The target is ribosomal protein L19 from Chlorophyta, possibly a single domain of it.

Target sequence: MSLALLVKDIEDRQLKEGLPEVKVGDTVKLNVFFPGAKDKTSKSKKRTQAYTGTIVAKRGAGVNTTITVRRVSRGVGVERIFPLHSPELESITLV

Starting nanobody, numbered sequentially along the chain: DVQLVESGGGLVQAGGSLRVSCAASGRTSSINIMGWFRQAPGKEREFVAAILWRSGNTYYADSVKGRFTISRDSAKNTVYLQMNSLKPEDTAVYYCAAIRLTFFLGRRGVDAKVYWGQGTQVTVSS

A model of the two together, with the target as the first chain:
């Protein structure tokens, strides 16, 4: 088994389960598409913005799973809810 | 930003046992997989064993199944490889690997960034 085969097994599990392995208490970096960046002329740039914070809630099941990610910006706490399978969520990485 | 330190290598007779360890430090919360690869002289680095950090699920190369056991201590960020029934063909430098995954949800796919240790020599004599 090579490294490539191990990574492929992880990809296959993502397809079966429809989710990355994240849970409450994890700090994650989410890359989220800008609303205007999804124009059909995608020759150049689909822009994303990073949103890094701590998962404070995980709700739902399967394709309806959401995570609530809290961060502090300039002394103000903010929370955003992200559907894990939303097409507007480009990628997720544990931090 | 992840540092890996292997230990426990050495010389052992065929049929013997050896346990190698790998301690991770730095940004260890971002690591999805830890595992072991090995490289014998003149050969490419090959997969030995891996453990998914969250689930504890294990994977083994066919050549080591039933003889090697990977395990972890989550509190110490340490992975172990217990090597039993060692054979001369197990002689190699054993490298610890830590793997961070980025999941691309829209286009589907996974990118892996691999951090390597310096390796520890295991020599199995006849």
């Amino acid at each position: 088994m090579s490294l490539a085969l191990l990574v492929k097994d992880i990809e296959d599990r993502q397809l079966k389960e429809g989710l990355p392995e994240v849970k409450v208490g994890d700090t994650v970096k989410l890359n989220v598409f800008f609303p205007g960046a999804k124009d059909k002329t995608s020759k150049s740039k689909k822009r994303t913005q990073a949103y890094t914070g701590t998962i404070v809630a995980k709700r739902g099941a399967g394709v309806n799973t959401t995570i609530t990610v809290r961060r502090v910006s300039r002394g103000v706490g903010v929370e955003r809810i992200f559907p894990l399978h939303s097409p507007e969520l480009e990628s997720i990485t544990l931090v | 930003d992840v540092q890996l330190v292997e230990s426990g290598g050495g010389l052992v007779q065929a049929g013997g046992s050896l346990r190698v360890s790998c301690a991770a430090s730095g940004r260890t919360s971002s690591i999805n997989i830890m595992g072991w690869f090995r490289q014998a002289p003149g050969k490419e680095r090959e997969f030995v064993a891996a453990i998914l950090w969250r689930s504890g699920n294990t994977y083994y190369a066919d050549s080591v199944k039933g003889r090697f056991t990977i395990s972890r201590d989550s509190a110490k960020n340490t992975v172990y490889l217990q090597m039993n029934s060692l054979k001369p063909e197990d002689t190699a430098v054993y490298y610890c690997a830590a793997i961070r995954l980025t999941f691309f949800l829209g286009r589907r796919g996974v990118d892996a960034k691999v951090y390597w240790g310096q390796g520890t020599q295991v020599t199995v004599s006849s």

All structures here are computed, and every outcome rests on a predicted interface score, not a measured affinity.

The first mutant, G106L in the nanobody's CDR3, ranks higher than the starting design. With glycine, the model cannot place the nanobody reliably. With leucine it can, and the new side chain rests against target F33 and P87, a hydrophobic contact that plausibly helps settle the loop. This becomes the baseline.

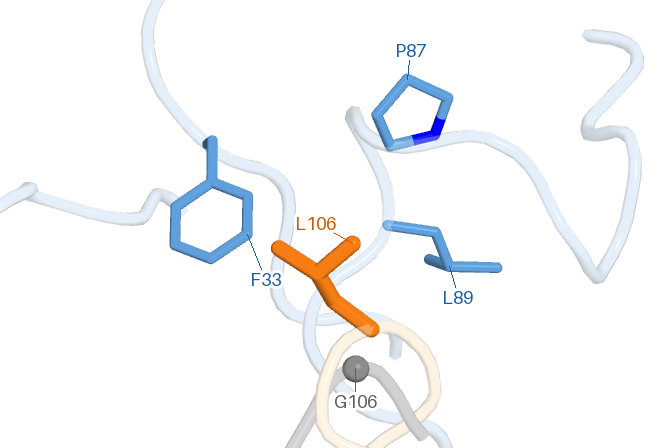
G106L beside target F33, P87 and L89, with the old side chain in gray, the new one in orange and target residues in blue. The close-ups each come from a single predicted structure, whose polar contacts are dashed; the text goes by what most predictions agree on, which may be fewer bonds.

With R100N, also in CDR3, predicted affinity is far higher. The arginine merely lies against target T93, whereas the asparagine hydrogen-bonds to the backbone of target L94, and the nanobody's framework residue F47 picks up target S2. A short amide seems better suited to this strand than a long, charged side chain. N100 is carried forward.

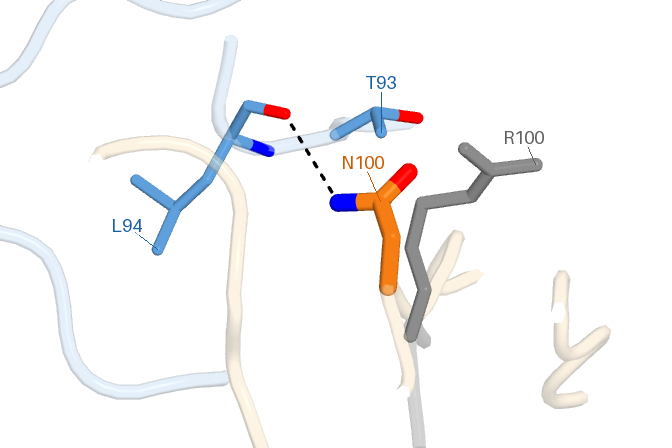
R100N with target T93 and L94.

S30K, in CDR1, leaves the score essentially unchanged. Serine and lysine both sit against V95, the target's last residue, so the extra length and charge find no new partner. Nanobody L52 loses its contact with target I10 at no evident cost. The baseline keeps serine.

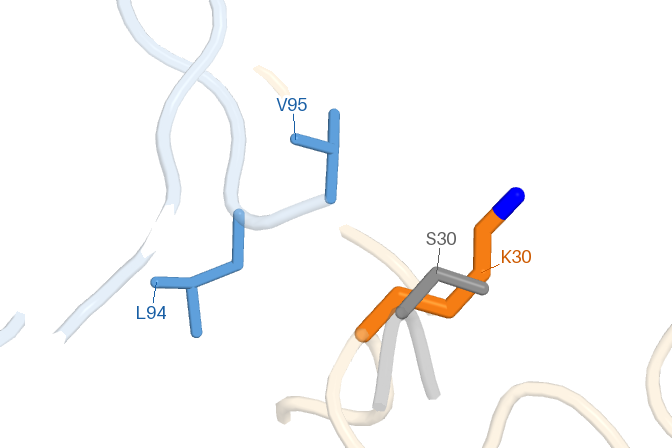
S30K next to target L94 and V95.

Combining S29G in CDR1 with N100R and L105P in CDR3 makes the modelled interaction much weaker, and no reliable pose remains. In the baseline, S29 and N100 hydrogen-bond to the backbones of target V95 and L94. L105 nestles among target L19, P20, L89 and I92 while its backbone pairs with that of target E90. Undoing the helpful R100N is an obvious suspect, but the three effects cannot be separated. None is kept.

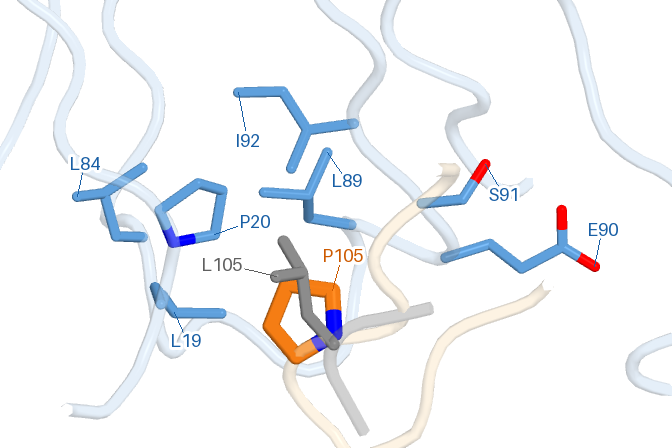
L105P with target L19, P20, L84 and L89 through I92.

The CDR3 mutant A112I is inferior by the score. Alanine only grazes target V7, while isoleucine packs against both L3 and V7 on the target's N-terminal helix, and nanobody L52 again leaves target I10. Added hydrophobic contact would ordinarily look favorable, so the contacts do not readily explain the drop. Alanine stays.

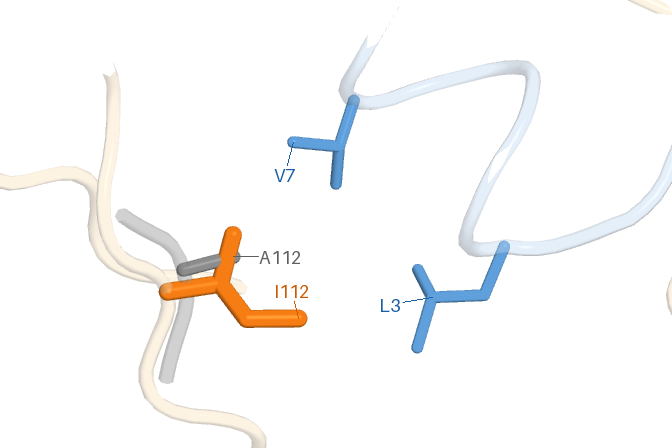
A112I facing target L3 and V7.

I33F in CDR1, together with L105V and A112V in CDR3, comes out behind in the prediction. Nanobody position 33 extends its reach from target I10 to L3 and L6, and V112 makes fuller contact with target V7. V105 keeps the backbone bond to target E90 but gives up L19, P20 and I92, lying instead against H85, L89 and E90. Both mutants with a larger residue at 112 have now dropped, which hints at crowding, though nothing isolates it here. The baseline stands.

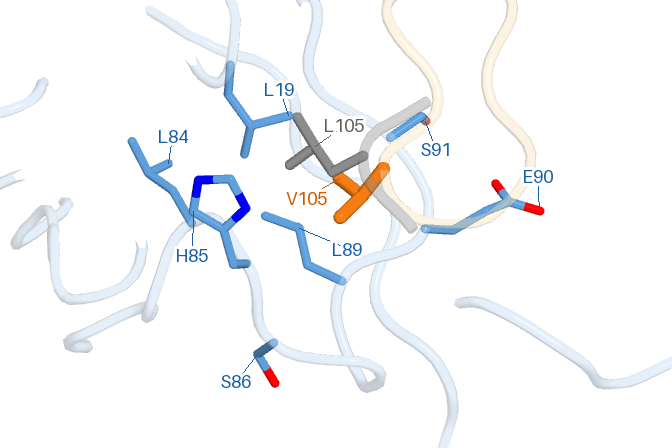
L105V among target L19, L84, H85, S86, L89 and E90.

L105T ranks about level with the baseline. Threonine trades leucine's hydrophobic contacts for a hydrogen bond to the backbone of target L89 and preserves the pairing with E90. Elsewhere, nanobody N57 and V110 gain hydrogen bonds to target E17 and E11, and F103 reaches target L19, while the contacts of L52 with target I10 and Y59 with target R13 disappear. Position 105 apparently does not need a large hydrophobic side chain, but the substitution is not adopted.

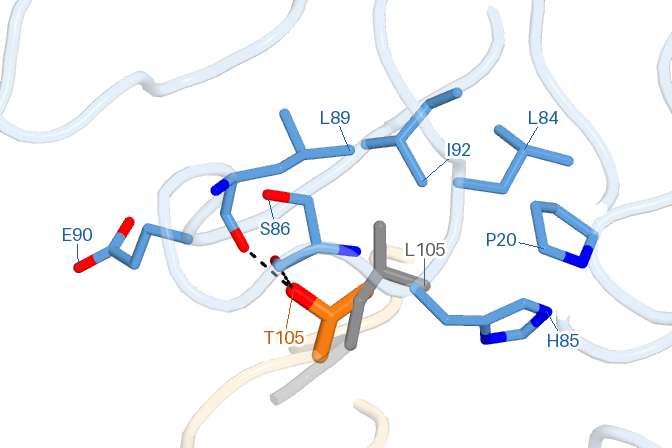
L105T near target P20, L84, H85, L89, E90 and I92.

Three conservative CDR3 substitutions, I99L, L101I and F103Y, make no appreciable difference to predicted affinity. Position 99 moves from brushing target L3 and L6 to packing against V7. Position 101 exchanges faint contacts with target I10 and I92 through L94 for one with E11. Y103 retains phenylalanine's contact with target P20 and its backbone pairing with I92, and adds a hydrogen bond to E11. Similar side chains seem tolerated as a set, and the baseline is unchanged.

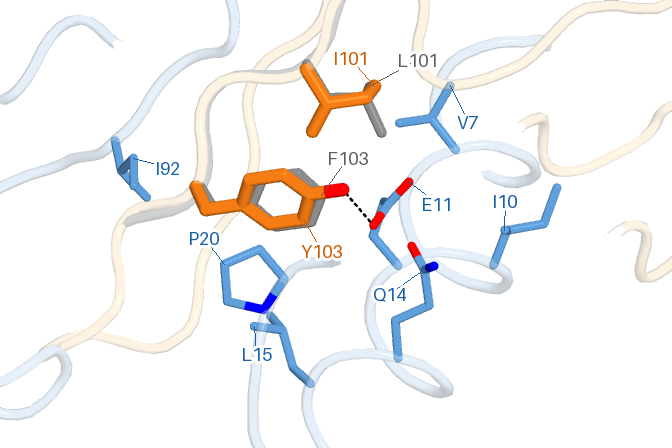
F103Y and L101I with target V7, I10, E11, Q14, P20 and I92.

The mutant carrying I33L, F104I and L105Y ranks lower. L33 touches target I10 just as isoleucine does. Y105 spreads across target L84 and L89 through I92, hydrogen-bonding to the L84 backbone, but I104 scarcely reaches target E90 and S91, against which the phenylalanine packs. Losing that ring may matter, although the other substitutions and several more distant contact changes cloud the inference. All three are dropped.

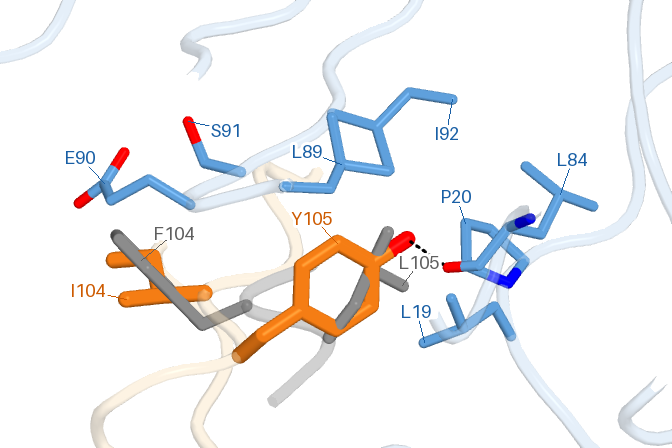
L105Y and F104I with target L19, P20, L84 and L89 through I92.

I99P is far inferior by the score and yields no trustworthy pose. The isoleucine hardly touches target L3 and L6, so lost contact is an unlikely cause. More probably, proline, with its constrained ring and missing backbone NH, distorts the base of CDR3. Isoleucine is retained.

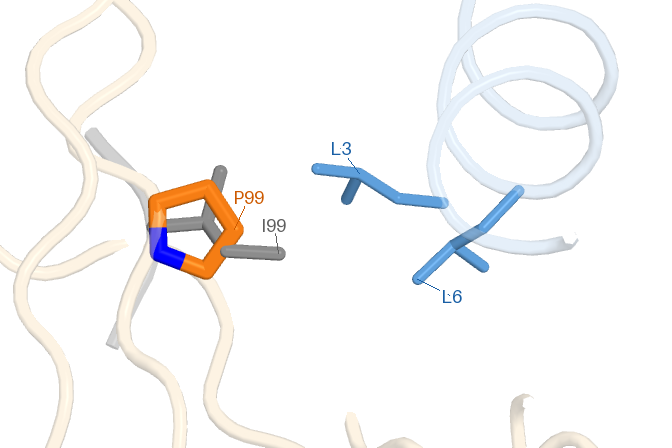
I99P laid onto the baseline's pose, near target L3 and L6.

With V110R in CDR3, the modelled interaction gets weaker. Both side chains lie against target E11, but the arginine forms no salt bridge with it, and nanobody F47 loses target S2. A nearby acid does not guarantee an ion pair, and compact valine may simply fit the helix better. It remains in the baseline.

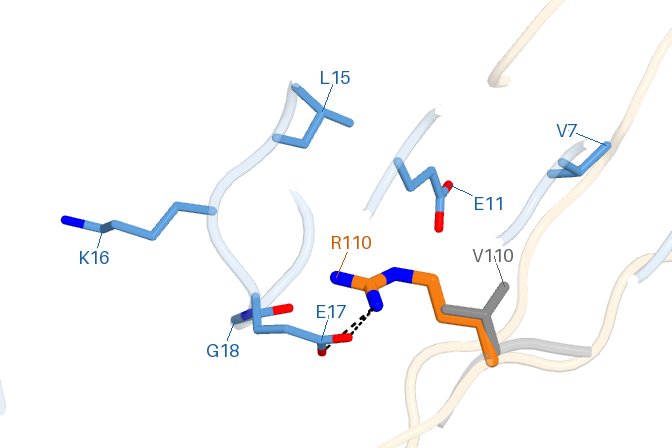
V110R beside target V7, E11 and L15 through G18.

S29R, L105P and L106G together come out ahead in the prediction. R29 gives up serine's hydrogen bond to target V95 and just brushes L94. P105 loses the backbone bond to target E90 and leucine's contacts with L19, P20 and I92, sitting instead against H85 and L89. G106 only skims target P87 and L89, while nanobody V110 gains a backbone hydrogen bond to target E11.

These contacts do not obviously add up to a gain. Proline followed by glycine may favor a useful turn, but no substitution can be credited alone. Evidently P105 is tolerated in this setting, and the leucine that first helped at 106 is dispensable. This is the new baseline.

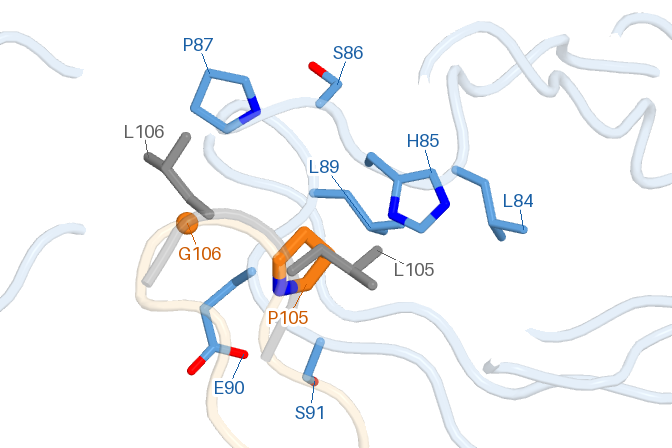
L105P and L106G against target L84 through P87 and L89 through S91.

Predicted affinity is much lower for N32F in CDR1, R54H in CDR2 and T102Y in CDR3, and the model finds no dependable placement. N32 has only a glancing contact with target L94, but R54 makes a salt bridge with target D26 and a hydrogen bond to the E21 backbone, and T102 hydrogen-bonds to target T93. A shorter, largely neutral histidine and a bulky tyrosine could each disrupt those interactions. The set is discarded.

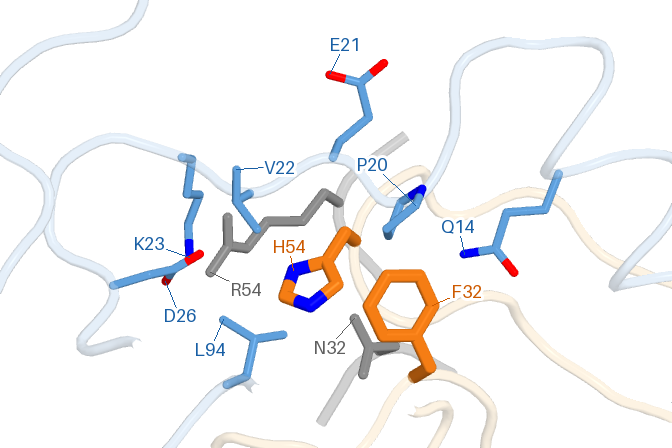
R54H and N32F with target Q14, P20 through K23, D26 and L94.

R29G, F104L and G106R also rank far lower as a group. Position 29 remains peripheral. L104 keeps target S91 but loses E90, and R106 reaches target F33 while bringing its positive charge close to target K46. Repulsion and the missing ring at 104 are both plausible causes, and the baseline holds.

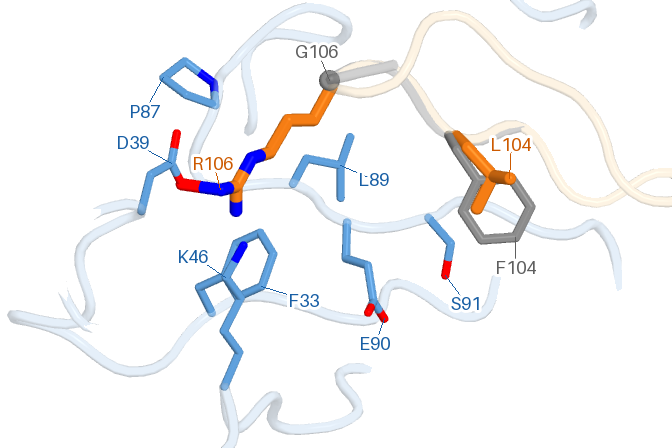
G106R and F104L near target F33, D39, K46, P87, E90 and S91.

F104E alone falls far behind in the prediction, with no credible pose. Phenylalanine lies over target E90 and S91, so the substitution probably sets one carboxylate against another while also removing the ring's packing surface. It is not kept.

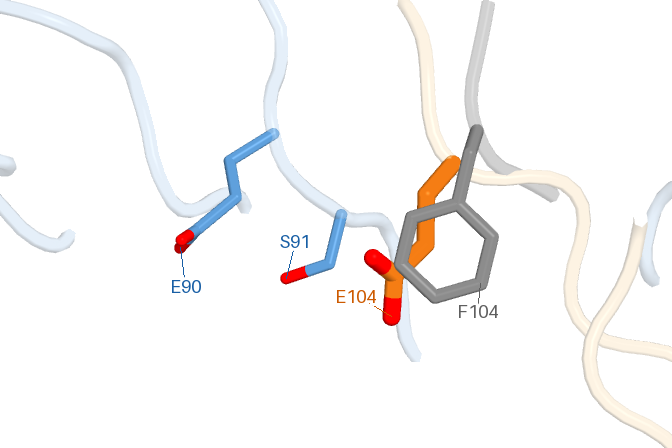
F104E at target E90 and S91.

The combination of R54K and Y59F in CDR2 with F104H in CDR3 is superior by the score. K54 preserves the salt bridge with target D26 and a hydrogen bond to E21, though, like arginine, it sits near the positive K23. F59 packs against target R13, which tyrosine only grazes. H104 still covers target S91 and now hydrogen-bonds to both the side chain and backbone of E90. Nanobody L52 and V110 add contacts with target E21 and Q14. A ring that can donate hydrogen bonds looks well matched to E90, but its share of the gain is unknown. All three enter the baseline.

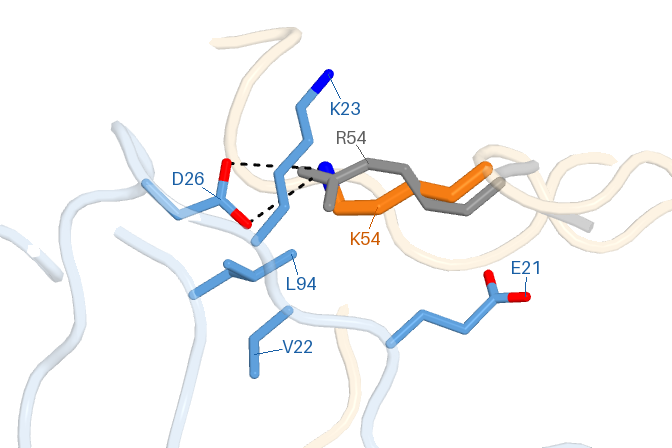
R54K with target E21, V22, K23, D26 and L94.

The modelled interaction gets far weaker with S30R, L101M and G109I, and the pose becomes uncertain. In the baseline, S30 rests on target V95, L101 lightly touches target I10 and I92 through L94, and G109 skirts target E11 and Q14. Since lysine is tolerated at 30, I would suspect the CDR3 changes, particularly the loss of a glycine close to the helix, but neither is tested alone. The baseline is retained.

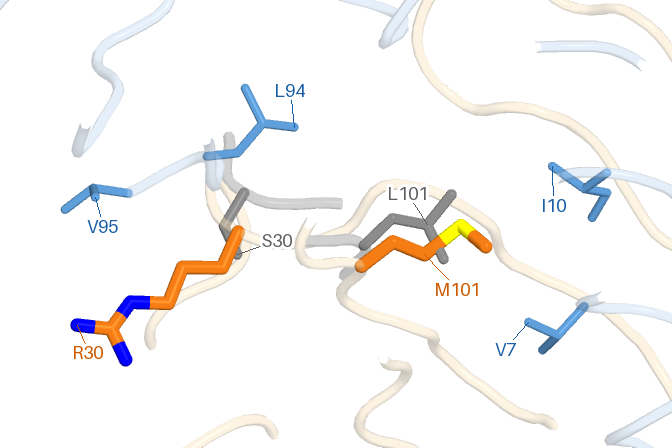
L101M and S30R near target V7, I10, L94 and V95.

F103S is markedly inferior by the score. Serine keeps the backbone pairing with target I92 and the contact with P20, but loses Q14 and L19. Nanobody R108 and V110 also let go of target Q14, and L52 of target E17, which new contacts with target L6 and L84 apparently cannot offset. The aromatic ring, also present in the tolerated tyrosine, seems to tie the strand pairing to the neighboring helix and loop. F103 stays.

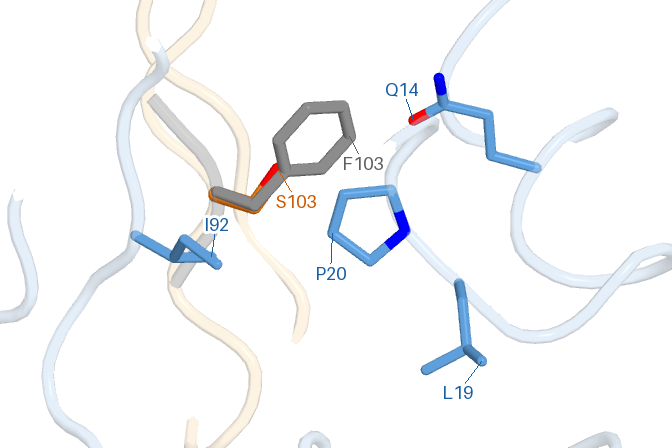
F103S with target Q14, L19, P20 and I92.

The best design overall is therefore the baseline established by R54K, Y59F and F104H, which also carries S29R, R100N and L105P, with glycine restored at 106. It has a confidently modelled interface and ranks far above the start.

Final sequence: DVQLVESGGGLVQAGGSLRVSCAASGRTRSINIMGWFRQAPGKEREFVAAILWKSGNTFYADSVKGRFTISRDSAKNTVYLQMNSLKPEDTAVYYCAAINLTFHPGRRGVDAKVYWGQGTQVTVSS

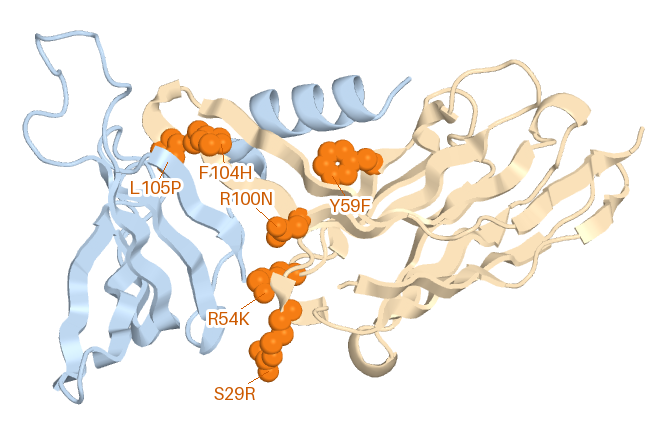
The final complex, with the target in pale blue, the nanobody in pale orange and side chains that differ from the start as orange spheres.

The predictions favor a CDR3 that runs along the target's E90 to L94 strand. The best-supported choices in the nanobody are asparagine at 100, bonding to the target L94 backbone, and an aromatic residue at 103, covering target Q14, L19 and P20 while its backbone pairs with I92. The best model also has T102 bonding to target T93 and a ring at 104, with histidine complementing target E90. Position 105 is more permissive.

Around this core, the models favor lysine or arginine at 54 facing target D26, and hydrophobic contact with the target's N-terminal helix through nanobody I33, F37, F47, F59, V110 and V114. They disfavor proline at 99, arginine at 100 or 110, serine at 103, glutamate at 104 and extra bulk at 112. On weaker evidence from combined substitutions, they also argue against aliphatic residues at 104 and a positive charge at 106, near target K46.